Biochemist: The target is a bacterial family 2 glycosyltransferase, and the site mixes arginines with hydrophobic side chains and exposed backbone. How does an antibody Fv satisfy charged, greasy and polar groups lying so close together?

The target sequence is: MALVDILIPTYGRKTGLAVVLTSLFGQTFSDFNVIVSDQTKEGETYLESIEIQTLAQALRWQGHEVTLHRHLPRRGLAEQRQFLLEQSSAPYVHYLDDDVLLDPSALHAC

The starting Fv is: VH: EVQLQESGAELMKPGASVKISCKATGYTFTKGAIEWIKQRPGHSLEWIGEIYPKSGITYYNEKVKGKVTFTADASSNTAYMQLSSLTSEDSAVYYCARLDSDGIYWGQGTTLTVSS VL: DIELTQSPATLSVTPGDSVSLSCRASQSIDEILHWYQQKSHESPRLLIKYANELDSGIPSRFSGSGSGTDFTLSINSVETEDFGVYFCQQLDQDPSTFGGGTKLDIK

Structure prediction before any mutation:
């Protein structure tokens, strides 16, 4: 269990997800895990892509737990955020949209 | 059973600020968002935004940017909405609601009247 | 923002009539639409979740259908307690939005 869980909702935005995951490598705060929820249709999902899997594994090599959920059927952003919260057991959580690039010190504010 | 109890009706002058409360019972307060919804007389419902009490993270409708601030106090199981720089267009019933995976539960509403 | 257009604005019926209320979205929201009933001076009451799922305790005379952009709430054999205003809500994207409402009046 880390101090912070980073909660990332994604839907049809593979490149956005990749950019957000990449920005987590530059964080100076290291006590976090990552939980991703994807509502992209089966057949169009990108969680199994080599790009996303490689980024997840690289974060795991840095010592983070990375959990990728295919959360279907699609129930919308509000339900997806609620689902992500229910998956977390950390004392603190931080929602991170798949179009946001964090500066290196963003997580220290938690 | 989930219950949301809002604070009582408010009569305010233009330019003032007001803080409406929403006390939650019957569930784990930090395990779900509190939604805020506005309804002007004779109008439809308008989503104002939401707060996640565990993190304090908020999402606001862009139409209310700078007007509204959400807070939450986990020790009292209470969410708050503060409206600033009140005008007559802020006169409405304000609902809090709980969103979870099972559905949505509404408070009874708080009537705000802003009169000059 | 996703716009929801409800029609008709007002519907006057006699108890026992069957009615259909329309909600149209400006873009596809799949099935991520709820229906509410609101009586005068009351908070909204959830009727239908996700286009077609009846909420617990709601009479079976209510039903919902549709997906994508076109949604329908049906009331089979309207009862006197059904009069009020009906709203649809999309929860697919922020900001969540509501339709303008359909007022169901007694004729």
């Amino acid at each position: 269990m880390a101090l912070v869980d980073i909660l990332i909702p994604t839907y049809g935005r593979k490149t956005g997800l990749a950019v957000v995951l990449t920005s987590l490598f530059g964080q100076t705060f290291s006590d976090f895990n990552v939980i991703v929820s994807d509502q992209t249709k089966e057949g169009e999902t990108y969680l199994e892509s080599i790009e996303i899997q490689t980024l997840a594994q690289a974060l795991r090599w840095q010592g983070h737990e990375v959990t990728l959920h295919r959360h279907l059927p699609r129930r919308g952003l509000a339900e997806q955020r609620q689902f992500l919260l229910e998956q977390s057991s950390a004392p603190y959580v931080h929602y991170l949209d798949d179009d946001v690039l964090l500066d290196p010190s963003a997580l220290h504010a938690c | 059973e989930v219950q949301l109890q809002e604070s009582g009706a408010e009569l305010m002058k233009p330019g003032a600020s007001v803080k409406i409360s929403c006390k939650a019972t019957g569930y784990t307060f930090t395990k779900g968002a509190i939604e805020w919804i506005k309804q002007r007389p004779g109008h439809s419902l308008e989503w104002i935004g939401e707060i996640y009490p565990k993190s304090g993270i908020t999402y606001y409708n862009e139409k209310v940017k700078g007007k509204v601030t959400f807070t939450a106090d986990a020790s009292s199981n209470t969410a708050y909405m503060q409206l600033s720089s009140l005008t007559s267009e802020d006169s409405a019933v304000y609902y809090c609601a709980r969103l979870d995976s099972d559905g949505i539960y509404w408070g009874q509403g708080t009537t705000l009247t802003v009169s000059s | 923002d996703i716009e929801l257009t409800q029609s008709p604005a007002t519907l006057s019926v006699t108890p026992g009539d069957s009615v259909s209320l329309s909600c149209r979205a400006s873009q596809s929201i799949d099935e991520i639409l709820h229906w509410y009933q609101q009586k005068s001076h009351e908070s909204p009451r959830l009727l239908i979740k996700y286009a077609n799922e009846l909420d617990s305790g709601i009479p079976s005379r209510f039903s919902g259908s549709g997906s994508g952009t076109d949604f329908t709430l049906s009331i089979n054999s309207v009862e006197t307690e059904d009069f009020g205003v009906y709203f649809c809500q999309q929860l697919d994207q922020d900001p969540s939005t509501f339709g303008g409402g359909t007022k169901l009046d007694i004729k």

Structural biologist: Every structure here is a prediction, and every effect on binding is a computed judgment of that modelled interface, with nothing measured. Numbering is sequential along each chain. I call antibody residues heavy or light, and all others belong to the target.

At the start, light Asp30 and light Asp92 pair with target Arg74, light Glu53 with Arg75, and light Asp94 and heavy Glu50 with Arg81. Heavy CDR2 lies against the target strand carrying Val93 and Tyr95.

Biochemist: What happens with heavy Lys54→Tyr and heavy Ile57→Val, both in CDR2?

Structural biologist: That variant is a poorer predicted binder than the start. Heavy Lys54 hydrogen bonds to the backbone of target Ala90 and touches Val93, while heavy Ile57 rests on His94 and Tyr95. Losing the amine or shortening the hydrophobic side chain could weaken these contacts, but the variant has no reliable placement to inspect.

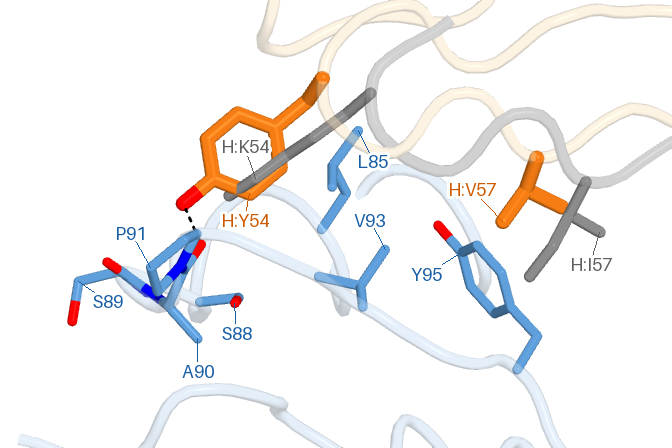
Heavy Lys54→Tyr and Ile57→Val near target Ala90, Val93 and Tyr95, with old side chains gray, new ones orange and target residues blue. Dashes in these pictures mark polar contacts in a single prediction; the description keeps to bonds found in a majority of the models.

Biochemist: And light Ile32→Gln, in CDR1?

Structural biologist: The calculation disfavors it. The isoleucine lies against the target loop at Arg74, Arg75 and Gly76. The new arrangement is uncertain, but a polar amide may be a poor replacement for that nonpolar surface.

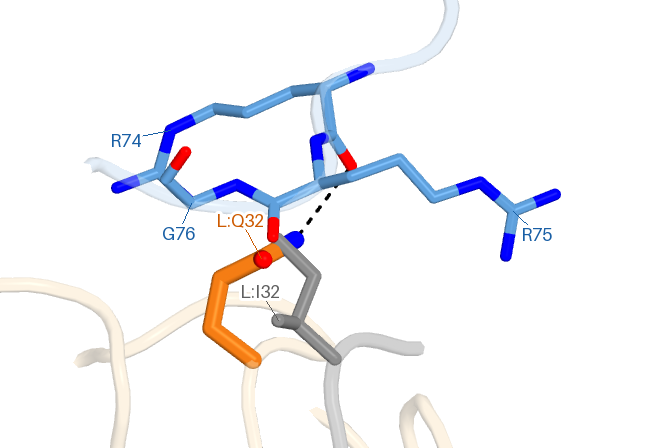
Light Ile32→Gln beside target Arg74, Arg75 and Gly76.

Biochemist: What about light Tyr50→Asp in CDR2 with light Asp92→Glu in CDR3?

Structural biologist: The pair is expected to reduce affinity. Light Tyr50 leans on target Arg75, and light Asp92 combines its Arg74 salt bridge with a backbone hydrogen bond to Leu77. No dependable complex emerges, and this variant cannot separate the two substitutions.

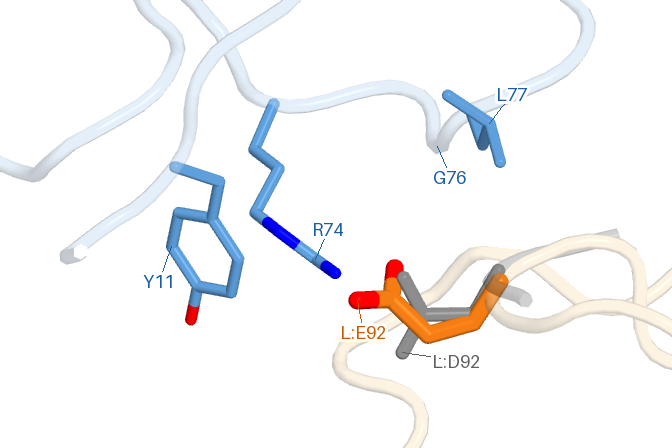
Light Asp92→Glu, laid onto the earlier design's pose, near target Arg74 and Leu77.

Biochemist: How does heavy Lys54→Met fare with light Tyr50→Gly?

Structural biologist: It is a poorer predicted binder. Methionine cannot donate lysine's hydrogen bond to target Ala90, and glycine removes the ring that meets Arg75. Either loss could matter, though the model cannot settle how this variant sits.

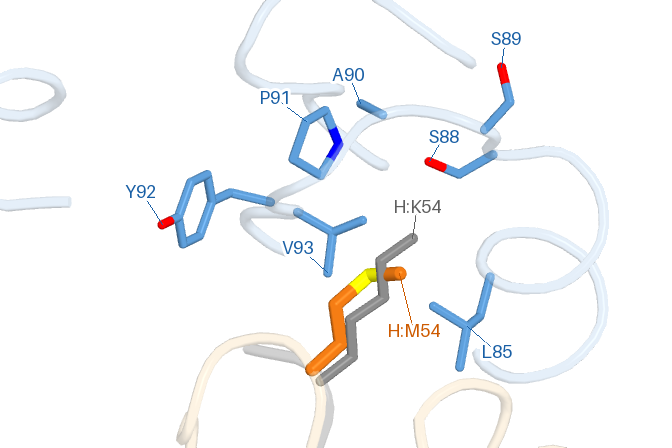
Heavy Lys54→Met near target Leu85, Ala90 and Val93.

Biochemist: And light Tyr50→Glu alone?

Structural biologist: It is disfavored by the calculation. An acid beside target Arg75 sounds attractive, but light Glu53 already supplies one. With no trustworthy geometry for the variant, I can only infer that a flat ring against the arginine is worth more than another charge.

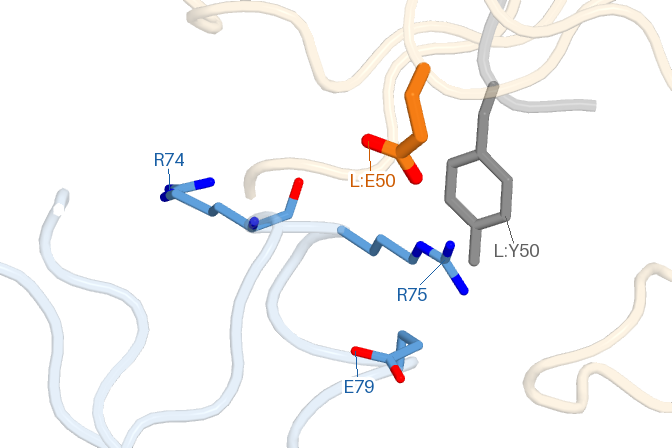
Light Tyr50→Glu with target Arg74, Arg75 and Glu79.

Biochemist: What of heavy Leu99→Trp, in CDR3, with light Asp92→Glu?

Structural biologist: Together they are expected to reduce affinity, so the start remains the working design. Heavy Leu99 touches Ala78 on the target helix, where an indole may be too bulky. That is conjecture, since the variant's contacts are unresolved and the acid facing Arg74 also lengthens.

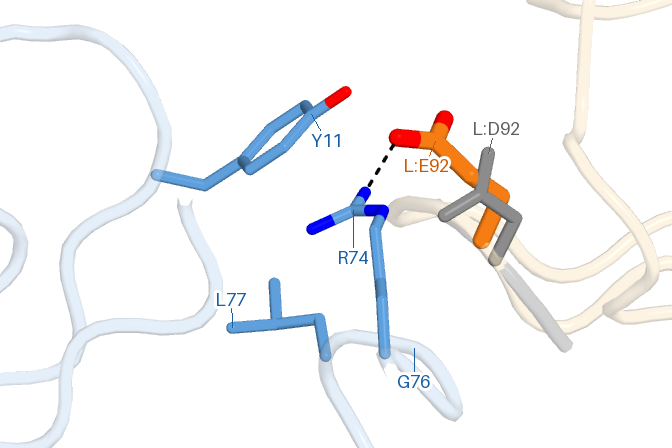
Light Asp92→Glu near target Tyr11, Arg74 and Leu77.

Biochemist: What about heavy Tyr52→His with heavy Ser55→Lys, in CDR2?

Structural biologist: This is a far better predicted binder and becomes the working design. Heavy Tyr52 lies against target Arg81 and Tyr95, whereas histidine contacts Arg81 and Gln82 and hydrogen bonds to the latter. Heavy Ser55 touches Val93; lysine keeps that, adds Leu85, and bonds to the backbone of Ala90 and Pro91. Lysine seems to suit this spot because its hydrocarbon stem covers nonpolar residues while its amine reaches loop carbonyls.

The neighbours adjust too. Heavy Lys54 moves from Ala90 and Val93 to Leu85, and heavy Thr30 replaces heavy Lys31 in making a backbone bond to Gln82. The credit belongs to the pair.

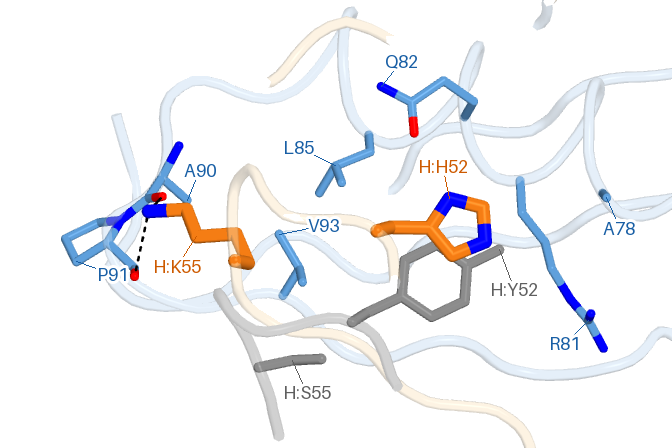
Heavy Tyr52→His and Ser55→Lys with target Arg81, Gln82, Leu85, Ala90, Pro91 and Val93.

Biochemist: From there, what do heavy Lys54→Gln and light Asp92→Glu do?

Structural biologist: Predicted binding is about the same, and neither is kept. Glutamine preserves the packing and backbone bond at target Leu85, though not the bond to Ser88. Glutamate retains the Arg74 salt bridge without the Leu77 bond, and heavy Lys55 slips off Val93. The surviving contacts apparently suffice.

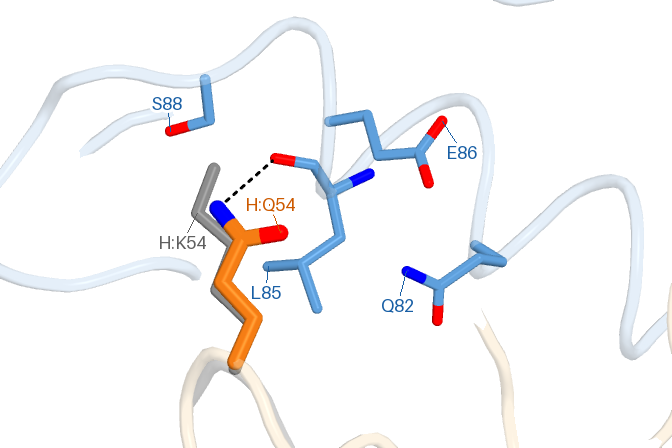
Heavy Lys54→Gln beside target Leu85 and Ser88.

Biochemist: And heavy Ile57→Arg with light Asp92→Leu?

Structural biologist: The calculation strongly disfavors them. Arginine keeps isoleucine's contact with target Tyr95 but loses Val93. Leucine holds the Leu77 backbone bond and touches Arg74, yet cannot form a salt bridge. The antibody also shifts, parting heavy His52 from Gln82, so the cost may be spread across the interface.

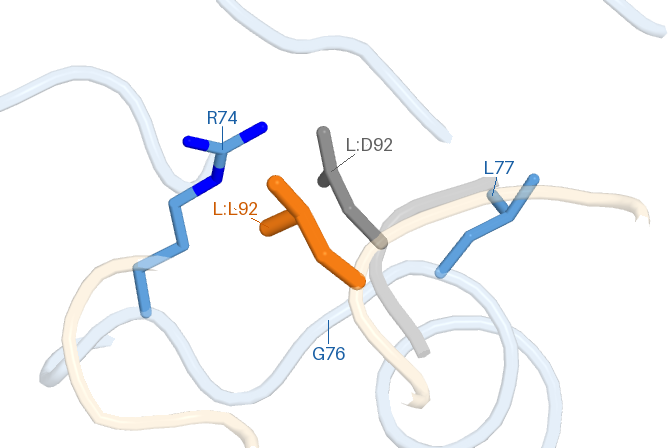
Light Asp92→Leu with target Arg74, Gly76 and Leu77.

Biochemist: What does heavy Gly32→Gln do in CDR1?

Structural biologist: It is expected to reduce affinity sharply. Glycine only grazes target Gln82, and glutamine merely brushes Gln82, Leu85 and Glu86. Heavy Thr30 and His52 lose their bonds to Gln82, although heavy Lys31 gains one, and heavy Lys54 loses its bond to Leu85. The added bulk seems to disturb its neighbours for little return.

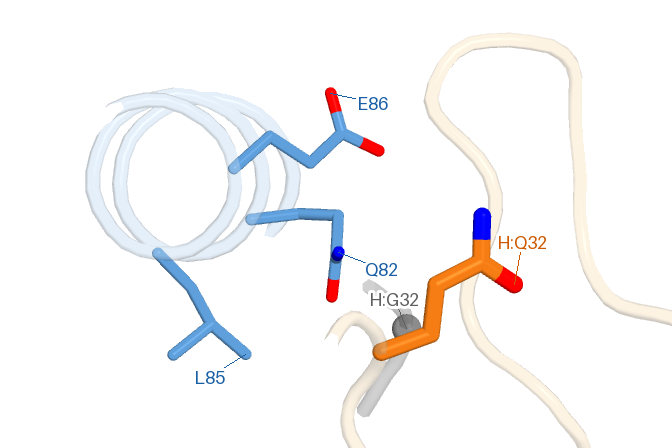
Heavy Gly32→Gln near target Gln82, Leu85 and Glu86, with the old binder laid onto the new pose.

Biochemist: How about heavy Lys55→Gln?

Structural biologist: That gives a much poorer predicted binder. Glutamine rests on target Tyr92 and Val93, giving up Leu85 and the backbone bonds to Ala90 and Pro91. Gln82 also trades heavy Thr30 and His52 for other partners in heavy CDR1. This single substitution suggests that lysine's reach and charged tip help hold the whole arrangement.

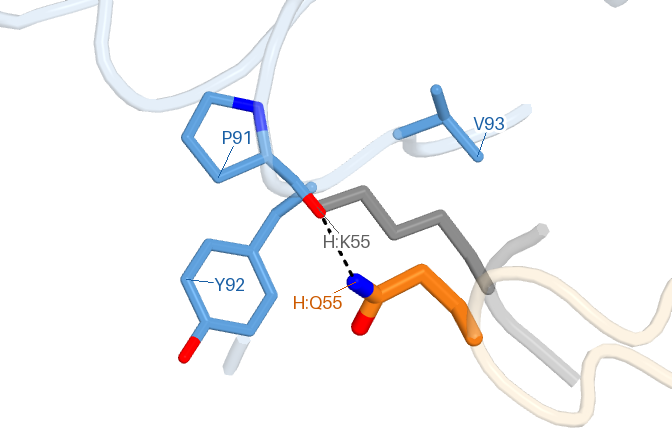
Heavy Lys55→Gln near target Pro91, Tyr92 and Val93, with the old binder laid onto the new pose.

Biochemist: And heavy Glu50→Thr with heavy Ile57→Val, both in CDR2?

Structural biologist: The calculation has no real preference, so the working design stands. Threonine gives up the salt bridge to target Arg81, and valine keeps Tyr95 but not Val93. Those contacts appear dispensable here, perhaps partly because light Asp94 also pairs with Arg81.

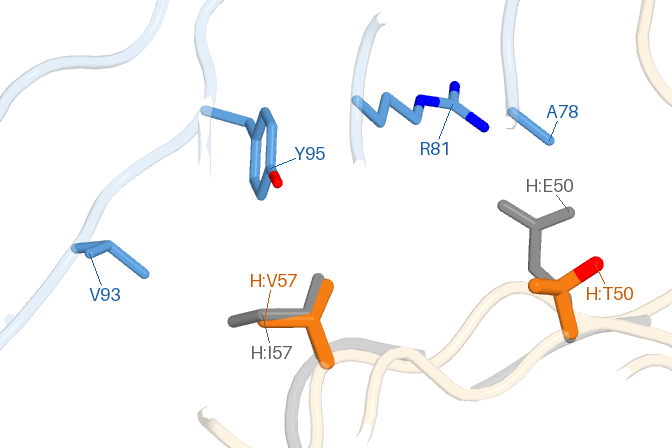
Heavy Glu50→Thr and Ile57→Val with target Arg81, Val93 and Tyr95.

Biochemist: What about heavy Lys31→Asp, in CDR1, with light Asp92→Glu?

Structural biologist: Expected affinity is essentially unchanged, and the pair is not carried forward. Heavy Lys31 hardly reaches target Gln82 and Glu86. Aspartate puts a like charge near Glu86, and heavy Lys54 loses its bonds to Leu85 and Ser88, while light Glu92 maintains the Arg74 salt bridge. The contacts don't explain why this costs so little.

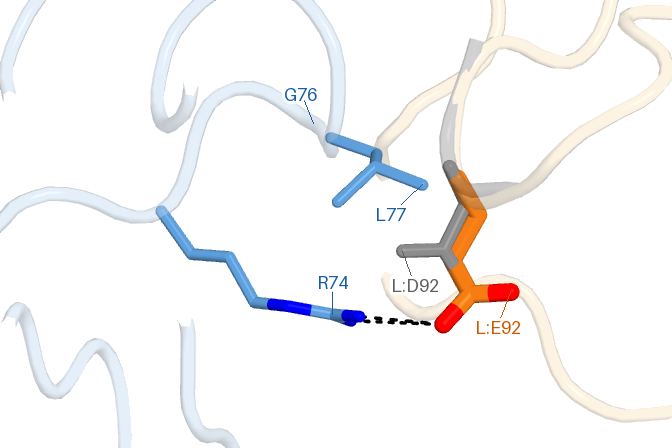
Light Asp92→Glu beside target Arg74, Gly76 and Leu77.

Biochemist: And light Asp30→Phe, in CDR1?

Structural biologist: It is a comparable predicted binder, and aspartate stays. A hydrogen bond to target Tyr11 and a salt bridge to Arg74 give way to ring packing against both residues, plausibly an even exchange.

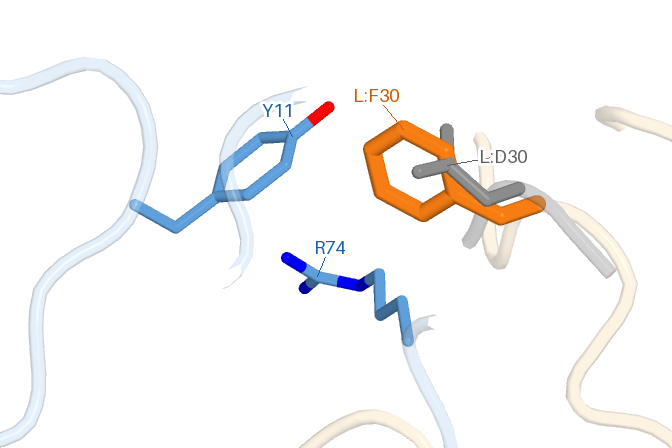
Light Asp30→Phe with target Tyr11 and Arg74.

Biochemist: How do heavy His52→Gln and light Ile32→Trp fare?

Structural biologist: They are heavily disfavored by the calculation. One removes the ring lying against target Arg81 and Gln82, and the other puts a large indole where isoleucine meets the Arg74 to Gly76 loop. The variant cannot be placed with confidence, so either or both could be responsible.

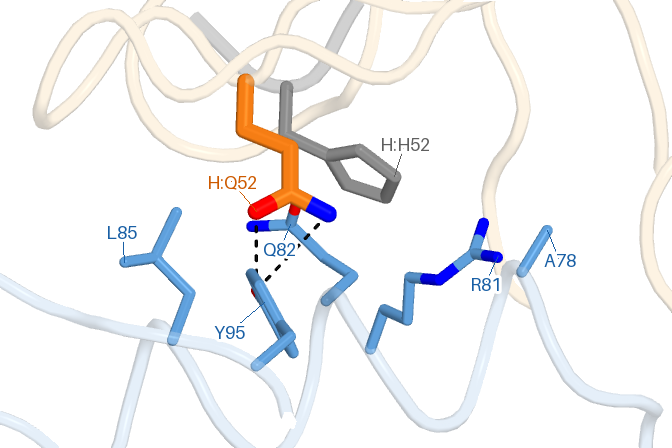
Heavy His52→Gln near target Ala78, Arg81 and Gln82.

Biochemist: What of heavy Thr30→Leu with heavy Glu50→Gln?

Structural biologist: That variant is expected to reduce affinity greatly. Leucine loses threonine's backbone bond to target Gln82 and only skims Leu85, while glutamine leaves a faint contact in place of the Arg81 salt bridge. Heavy His52 lets go of Arg81 and Gln82, although new bonds form nearby. Since the variant with heavy Thr50 tolerates losing the same salt bridge, I suspect the wider rearrangement.

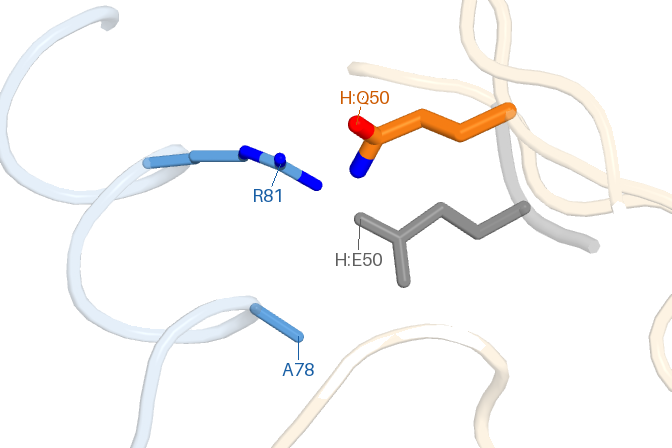
Heavy Glu50→Gln beside target Ala78 and Arg81.

Biochemist: And light Tyr50→Phe?

Structural biologist: The calculation favors it, and it joins the working design. Both rings lie against target Arg75, consistent with this position preferring an aromatic to an acid. The contacts don't explain the gain from removing the hydroxyl, however. Heavy Lys54 actually loses its bond to Ser88, light Ile32 its contact with Gly76, and light Asp92 its bond to Leu77.

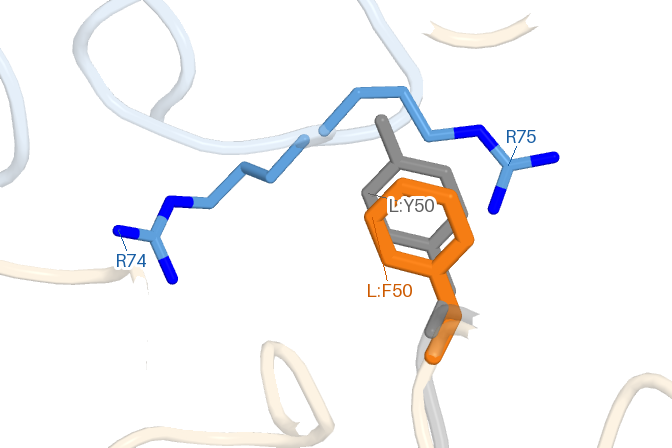
Light Tyr50→Phe with target Arg74 and Arg75.

Biochemist: What about light Leu91→Ile with light Asp92→Asn, in CDR3?

Structural biologist: The pair is expected to enhance affinity, and both are kept. Isoleucine preserves leucine's backbone bond to target Leu77 and adds packing against Gly76. Asparagine replaces the Arg74 salt bridge with hydrogen bonds from its backbone and side chain, and touches Tyr11. Light Asp30 also loses its Arg74 salt bridge, and light Ile32 its Arg75 contact. Close fit may outweigh charge at this loop, though neither substitution is tested alone.

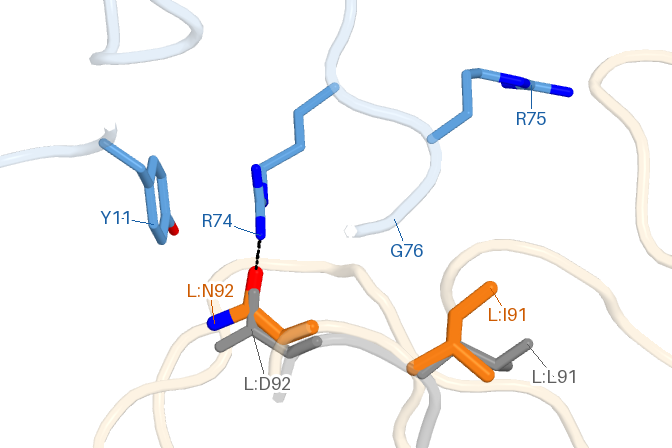
Light Leu91→Ile and Asp92→Asn with target Tyr11, Arg74, Arg75 and Gly76.

Biochemist: Which design comes out best overall?

Structural biologist: The one carrying heavy His52 and Lys55 with light Phe50, Ile91 and Asn92. It is a far better predicted binder than the start, with a confidently modelled interface.

Its sequence is: VH: EVQLQESGAELMKPGASVKISCKATGYTFTKGAIEWIKQRPGHSLEWIGEIHPKKGITYYNEKVKGKVTFTADASSNTAYMQLSSLTSEDSAVYYCARLDSDGIYWGQGTTLTVSS VL: DIELTQSPATLSVTPGDSVSLSCRASQSIDEILHWYQQKSHESPRLLIKFANELDSGIPSRFSGSGSGTDFTLSINSVETEDFGVYFCQQINQDPSTFGGGTKLDIK

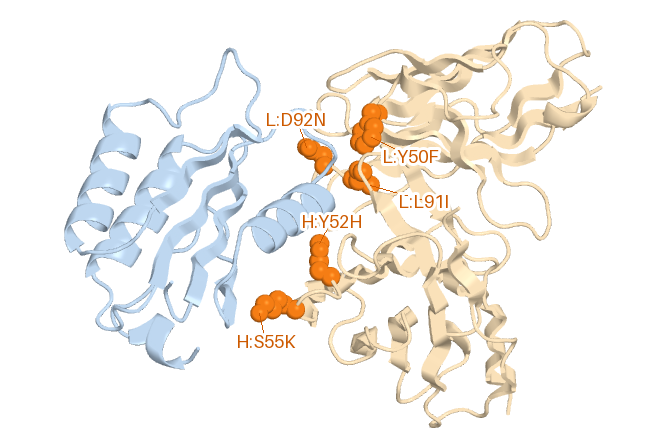
The whole final complex, with the target pale blue, the binder pale orange and side chains that differ from the start as orange spheres.

Biochemist: So what does this target want from a binder?

Structural biologist: On the heavy chain, the predictions favor histidine at 52, bonding to target Gln82, together with lysine at 55, reaching across Leu85 and Val93 to the Ala90 and Pro91 backbone. Heavy 57 supplies a branched hydrophobic side chain against Tyr95. On the light chain they favor phenylalanine at 50 against Arg75, isoleucine at 32 against Arg74, and isoleucine with asparagine at 91 and 92 along Arg74 to Leu77. Acids surround these contacts, with light Glu53 at Arg75, light Asp94 and heavy Glu50 at Arg81, and light Asp30 and Glu31 at target Lys41, although not every salt bridge appears necessary.

The predictions argue against glutamine in place of heavy Gly32, heavy Lys55 or light Ile32, and against trading the ring at light 50 for an acid. Variants that break the bond between heavy His52 and target Gln82 are consistently disfavored. Despite its arginines, this site seems to reward fitted packing and well-placed hydrogen bonds more than added negative charge.